Biochemist: The target is a VapC family toxin from a type II toxin-antitoxin system of Actinomycetes.

Target sequence: MIVLDANVLIAHFAIRDAHSARALELLDTDEELSIHPITLAEVLTRPARDGRADLYRERIATMGIEQLPVPTEQPLALAKLRASTSLRLPDCCVLAAAMETGATLATFDTALAKVASDHGVTIAQ

Starting minibinder: DEDEDEDEEEDDWEASDKALDLTDKLVKALKSKGGSSNKYEIRKLFLEAFEIARKLIEELMKEEKQ

Computed backbone of the complex, before any changes:
Amino acid sequence: MIVLDANVLIAHFAIRDAHSARALELLDTDEELSIHPITLAEVLTRPARDGRADLYRERIATMGIEQLPVPTEQPLALAKLRASTSLRLPDCCVLAAAMETGATLATFDTALAKVASDHGVTIAQ
Amino acid sequence: DEDEDEDEEEDDWEASDKALDLTDKLVKALKSKGGSSNKYEIRKLFLEAFEIARKLIEELMKEEKQ
């Protein structure tokens, strides 16, 4: 299972992004792909401005990218991560999801990748 | 005023917007034939079709700007 940071899908849809080709490689896999609901909201923000949020949400689902449930204890885990790291709260959501599921984390954010590795999370590539 | 560049252009997603619009019938066809047990096959087929459509659309958009 792979948990996706927002910048992977954003780089995929933003065709001239420097990471666009690498984003496609990460998505073109037989692994289960998953996303935190807050991460999905970040990805859908731009298409929401043009009335395309539902379209993009449906196409993300067609890629077999599944929204993760938010466990009852997750707010406590997020508070602990926020208090003990310099991560912004959306990054804490991605990290908490990876820790709770044992999933590999896919991200282009080197700061998030470093903190995730310190917490025992495997980074894709 | 806006003599410089009001274009704000480039939303790098424009080609993806158009390509996703074009894949609506394909997605419906894939779902009616494949069923949920073929999730990874549907992903691969969708990504291939989307990438082709998006690249073609971007080339056409470049030519219109020239």
């Amino acid at each position: 299972m792979i948990v996706l940071d927002a910048n992977v899908l954003i780089a995929h849809f933003a065709i001239r992004d420097a990471h666009s080709a690498r984003a496609l490689e990460l998505l073109d896999t037989d692994e289960e792909l998953s996303i935190h609901p807050i991460t999905l909201a970040e990805v859908l923000t731009r298409p929401a401005r043009d009335g395309r949020a539902d379209l993009y949400r449906e196409r993300i689902a067609t890629m077999g990218i599944e929204q993760l449930p938010v466990p009852t204890e997750q707010p406590l885990a997020l508070a602990k991560l926020r208090a003990s790291t310099s991560l912004r709260l959306p990054d804490c959501c991605v990290l908490a999801a990876a820790m709770e599921t044992g999933a590999t984390l896919a991200t282009f954010d080197t700061a998030l990748a470093k903190v995730a590795s310190d917490h025992g999370v495997t980074i894709a590539q | 005023d806006e003599d410089e560049d009001e274009d704000e252009e480039e939303d790098d997603w424009e080609a993806s917007d158009k390509a996703l619009d074009l894949t609506d019938k394909l997605v419906k066809a894939l779902k009616s034939k494949g069923g949920s047990s073929n999730k990874y096959e549907i992903r691969k087929l969708f990504l291939e079709a989307f990438e082709i459509a998006r690249k073609l659309i971007e080339e056409l958009m470049k030519e219109e700007k020239q």

All structures and binding outcomes here are computed predictions, not measurements.

The first design is R43I + L47F, in binder helix 2. R43 hydrogen-bonds to the backbone of target T29, E31, M63 and G64, while L47 rests against target L24, L27 and D28. Does the pair damage binding?

Structural biologist: It does; predicted binding suffers badly. No reliable bound arrangement emerges. Isoleucine cannot make arginine's side-chain hydrogen bonds, a plausible cause, though either mutation could be responsible.

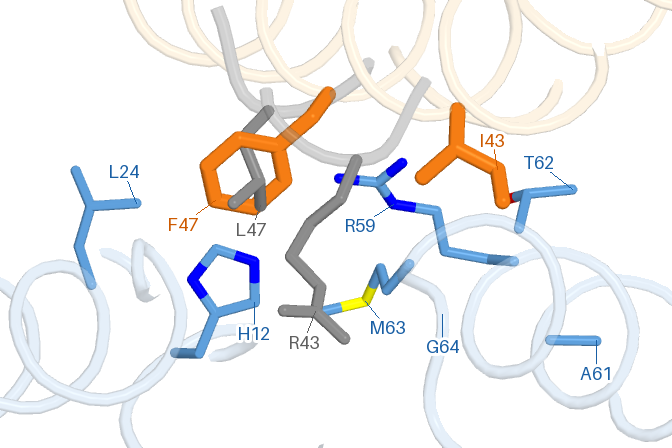
R43I + L47F near target H12, L24, M63 and G64, with old side chains gray, new ones orange and target residues blue. These views use one predicted model apiece and draw its polar contacts as dashes; only those that persist from model to model count as bonds in the text.

Biochemist: R43V + K44H replaces that arginine and its neighbor, which forms a salt bridge with target D28. Would I regret ordering it?

Structural biologist: Probably; predicted binding gets much worse. Again the binder finds no convincing placement. Both designs remove R43, which suggests it is an anchor, although neither changes it alone.

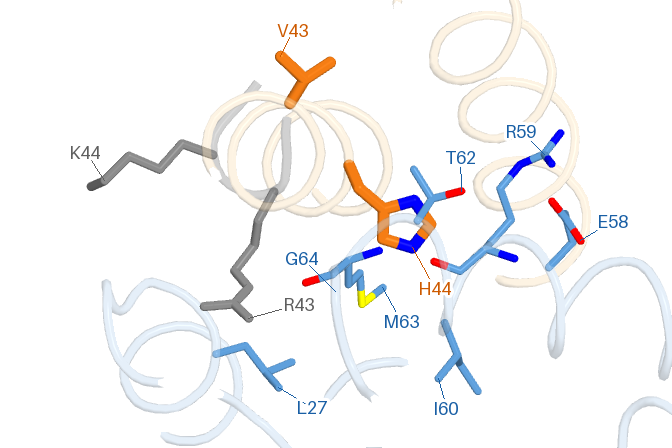
R43V + K44H laid onto the earlier design's pose, near target L27, T62, M63 and G64.

Biochemist: In helix 1, binder W13 contacts target I10, F13, A14, R46, P47 and Y56. In helix 2, binder F46 meets target R59, T62 and M63. Does W13Q + F46M bind less well than the baseline?

Structural biologist: Yes, less well in the prediction. Methionine keeps the phenylalanine's partners, but glutamine retains only target R46 and a hydrogen bond to target Y56. Losing the broad tryptophan ring is the likelier cause.

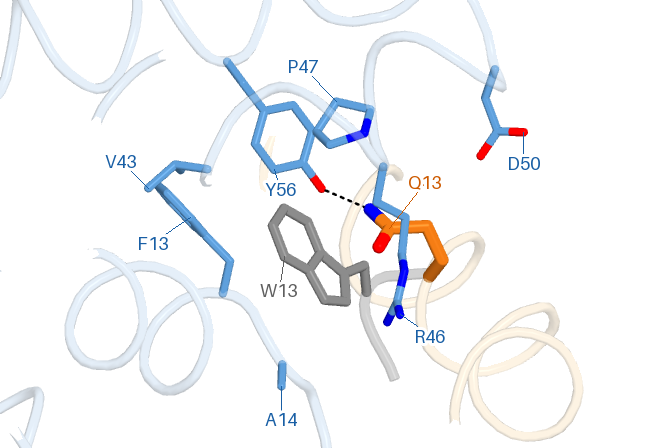
W13Q among target F13, A14, R46, P47 and Y56.

Biochemist: Binder L20 lies against target L55, Y56 and R59, and binder D24 pairs with that arginine's charge. With L20A + D24N in helix 1, would the complex be more or less stable?

Structural biologist: Far less stable, as modelled. Alanine reaches only target R59, and asparagine merely grazes the surface. Lost hydrophobic packing and the lost salt bridge could both contribute.

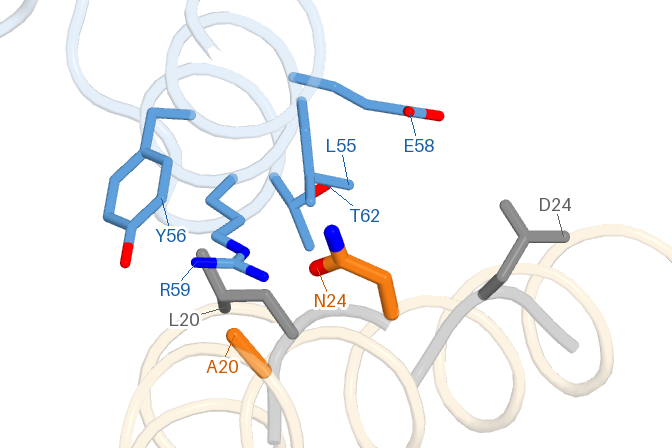
L20A + D24N beside target L55, Y56, E58, R59 and T62.

Biochemist: F46A removes the binder ring that meets target R59, T62 and M63. Does that damage binding?

Structural biologist: It doesn't; predicted binding improves, and this becomes the baseline. Alanine hardly reaches target R59. Binder D24 trades its salt bridge for contact with target L55, and binder K28 pairs with target E58. A smaller side chain may let the helices settle more favorably.

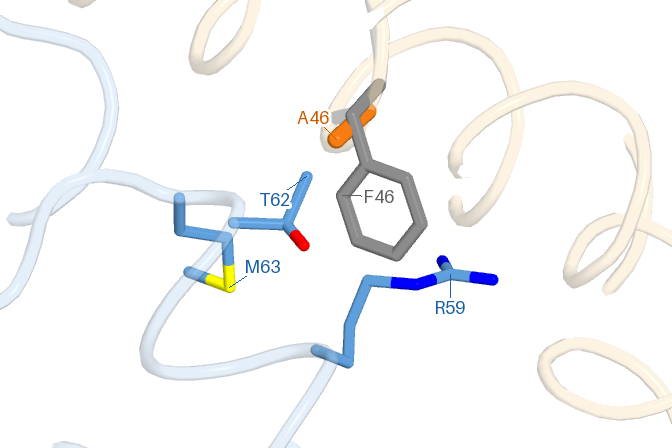
F46A opposite target R59, T62 and M63.

Biochemist: Binder K65, at the end of helix 2, has no lasting target contact. Is K65R an order I'd regret?

Structural biologist: Not really; predicted binding is about unchanged, and the baseline stays. The arginine comes near the similarly charged target R16, apparently at little cost.

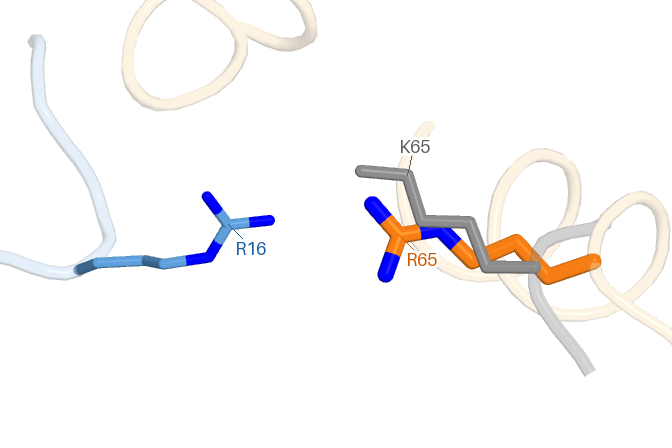
K65R near target R16.

Biochemist: In helix 1, binder D17 forms a salt bridge with target R52, hydrogen-bonds to target Y56 and sits near target D50. Binder K28 pairs with target E58. Does D17S + K28R bind less well than the baseline?

Structural biologist: No, about as well by prediction, so it isn't adopted. Serine keeps the bonds to target Y56, while both salt bridges disappear. Relief from repulsion by target D50 may offset the loss.

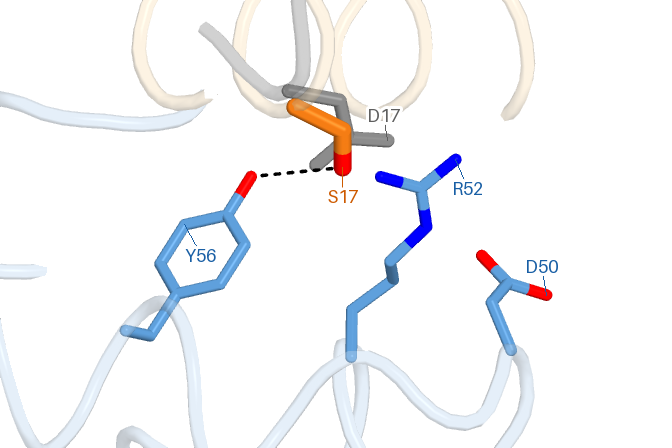
D17S beside target D50, R52 and Y56.

Biochemist: L20D puts an acid where the leucine meets target L55, Y56 and R59. Is that complex more or less stable?

Structural biologist: It is predicted to be much less stable. Aspartate keeps only target L55, and binder D21 and T23 lose their links to target R52 and R59. This patch seems to need a nonpolar side chain.

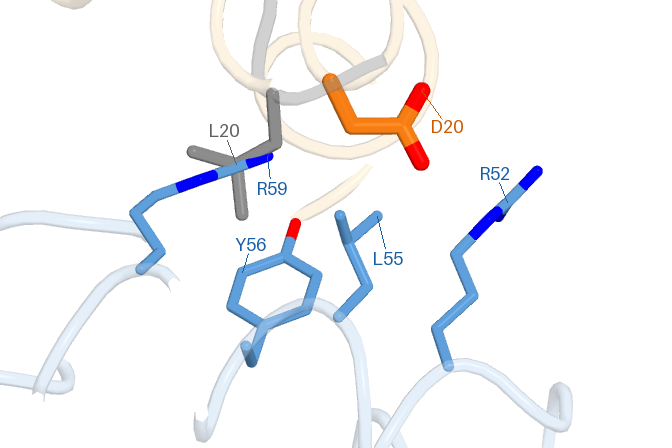
L20D among target R52, L55, Y56 and R59.

Biochemist: Binder I42 only brushes target T62, while binder L47 nestles against target L24, L27, D28 and M63. Does I42P + L47N harm binding?

Structural biologist: It does; computed binding suffers greatly, with no dependable docking. Proline may disrupt helix 2, and asparagine is a poor match for a largely hydrophobic patch, but their effects can't be separated.

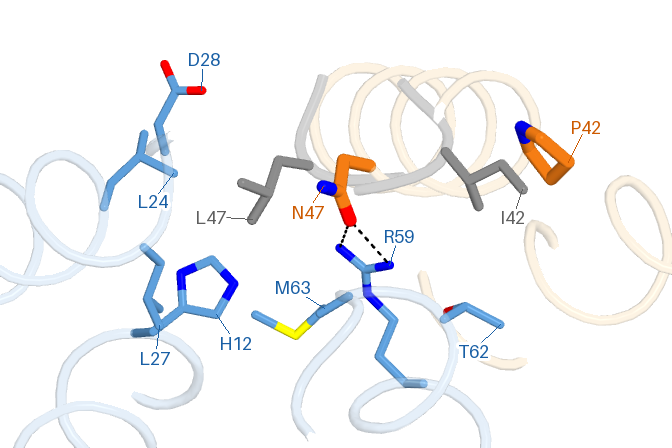
I42P + L47N near target L24, L27, D28, T62 and M63.

Biochemist: Binder K31, in helix 1, leans on target T62, and binder A46 scarcely meets target R59. Would I regret ordering K31L + A46M?

Structural biologist: Probably; expected binding falls sharply. Leucine makes no steady contact, methionine meets target T62, and binder D24 returns to its earlier salt bridge with target R59. Bulk at binder position 46 may undo the gain from alanine, though losing the lysine could also matter.

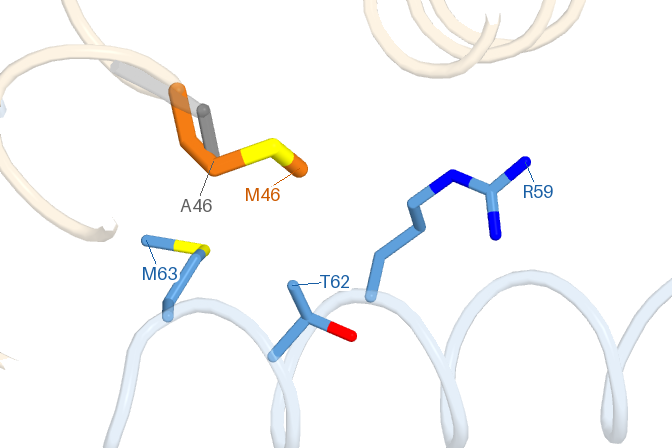
A46M opposite target R59, T62 and M63.

Biochemist: L47M alone replaces the leucine touching target L24, L27, D28 and M63. Does it bind less well than the baseline?

Structural biologist: Yes, predicted binding is weaker. Methionine loses target L24 while keeping the others, so branched leucine may fit better in this setting.

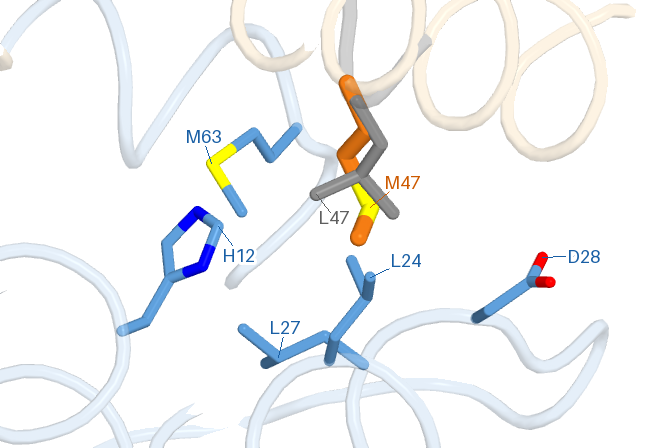
L47M among target H12, L24, L27, D28 and M63.

Biochemist: D17H replaces the aspartate that bonds to target R52 and Y56 near target D50. Would the complex be more or less stable?

Structural biologist: More stable, as modelled, so D17H joins F46A in the baseline. Histidine hydrogen-bonds to target D50 and Y56 and lies against both, as well as target R52. Turning a repulsion into a hydrogen bond, with added packing, probably outweighs the lost salt bridge.

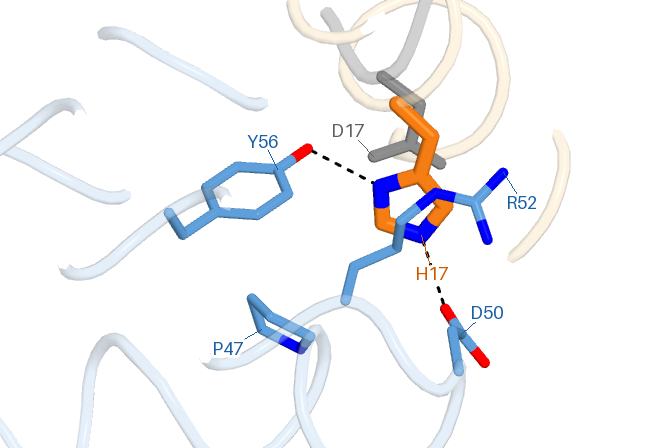
D17H beside target P47, D50, R52 and Y56.

Biochemist: Binder E10, early in helix 1, skims target R46, and binder L20 now contacts target F13, L55, Y56 and R59. Does E10I + L20D damage binding?

Structural biologist: It does; predicted binding suffers severely. Isoleucine remains peripheral. Aspartate touches target Y56 and even forms a salt bridge with target R59, but given how L20D fares alone, that seems a poor substitute for leucine's packing.

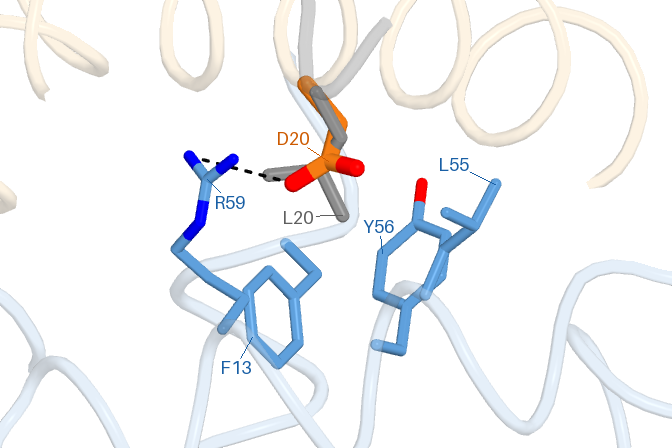
L20D among target F13, L55, Y56 and R59.

Biochemist: Binder E8 has only a glancing contact with target R16, and binder K44 has its salt bridge with target D28. Would I regret ordering E8Q + K44H?

Structural biologist: No, it improves predicted binding, and both mutations enter the baseline. Glutamine has no steady partner, while histidine rests on target D28 and hydrogen-bonds to it. Binder E51 also gains a salt bridge with target R16. The histidine's fit may help, but neither mutation is tested alone.

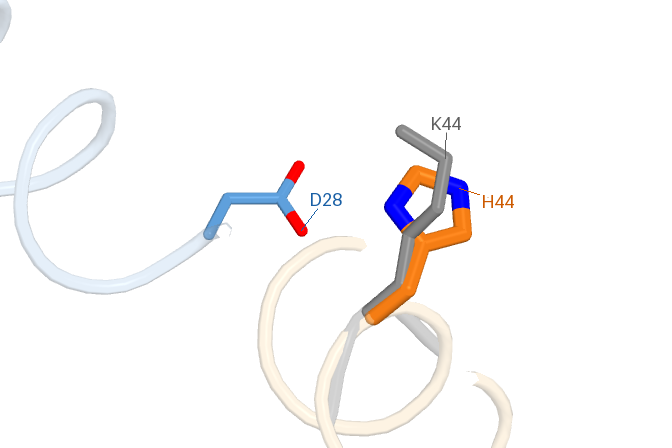
K44H beside target D28.

Biochemist: L20V shortens the side chain lying on target L55, Y56 and R59. Does it bind less well than the baseline?

Structural biologist: Yes, less well by prediction. Valine keeps those partners and adds target F13, but the backbone hydrogen bond with target R59 goes, and binder W13 loses target A14 and P47. The shorter side chain may shift how helix 1 sits.

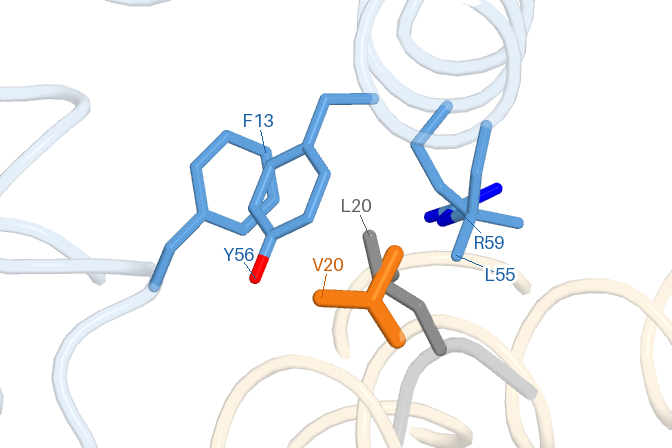
L20V among target F13, L55, Y56 and R59.

Biochemist: Binder L47 now touches target H12, L24, L27, D28 and M63. With L47M on this baseline, would the complex be more or less stable?

Structural biologist: About equally stable, as computed, and leucine stays. This time methionine keeps every partner, including target L24, which may explain why it is tolerated here.

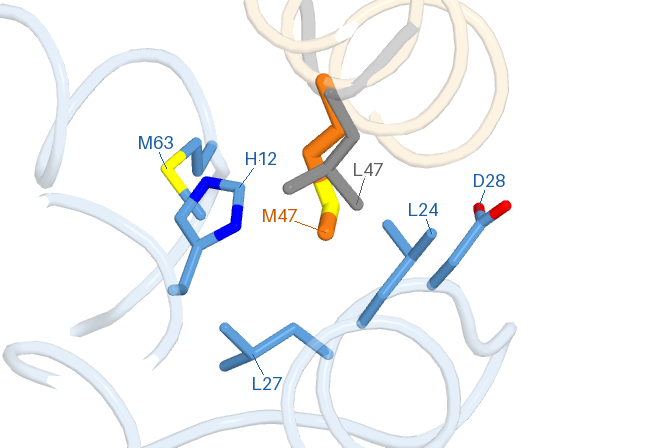
L47M against target H12, L24, L27, D28 and M63.

Biochemist: Binder I42 still only brushes target T62. Does I42N damage binding?

Structural biologist: It does; predicted binding drops steeply. Asparagine brushes the same residue, so the local contacts don't explain it. Contacts shift far away, around binder D12 and W13; perhaps isoleucine helps hold the two helices together.

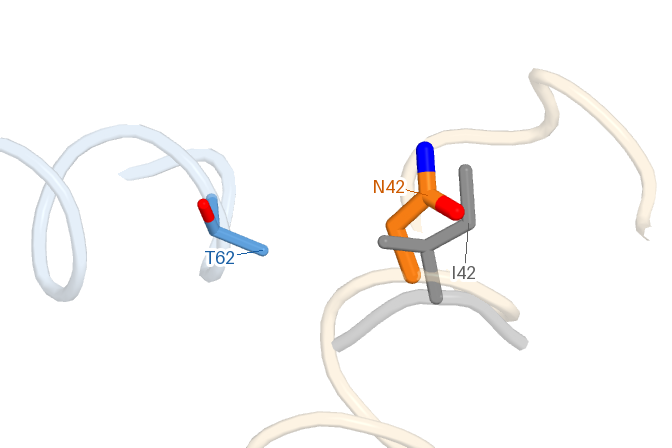
I42N near target T62.

Biochemist: Which design comes out best overall?

Structural biologist: The one carrying E8Q + D17H + K44H + F46A. It is predicted to bind far better than the start, with a confidently modelled interface.

Final sequence: DEDEDEDQEEDDWEASHKALDLTDKLVKALKSKGGSSNKYEIRHLALEAFEIARKLIEELMKEEKQ

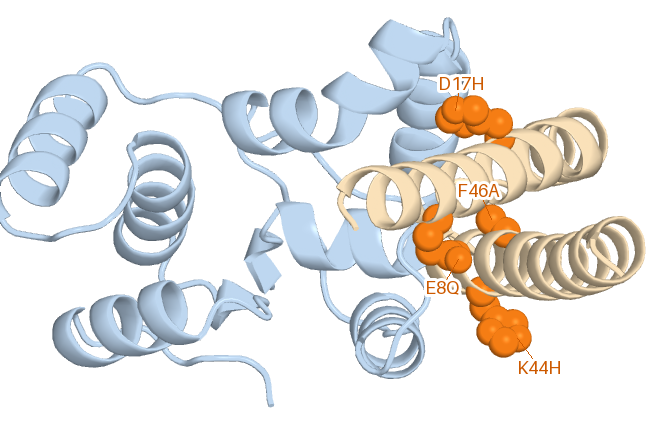
The final complex, with the target pale blue, the binder pale orange and the side chains of E8Q + D17H + K44H + F46A as orange spheres.

Biochemist: So what does this target want from a binder?

Structural biologist: On binder helix 1, the predictions favor a broad aromatic at 13, reaching target A14, P47 and Y56, and leucine at 20, against target L55, Y56 and R59. Between them, histidine at 17 suits target D50 and Y56 by combining packing with hydrogen bonds.

On helix 2, they favor a small residue at 46 and leucine at 47, against target L24, L27 and M63, with methionine tolerated in one setting. They also point to arginine at 43 to grip the target's backbone and histidine at 44 against target D28, though the evidence for these, as for position 13, comes from paired mutations.

They argue against an acidic or shorter side chain at binder position 20, renewed bulk at 46 and replacing the arginine at 43. They also disfavor a polar replacement for binder I42, however little it touches the target.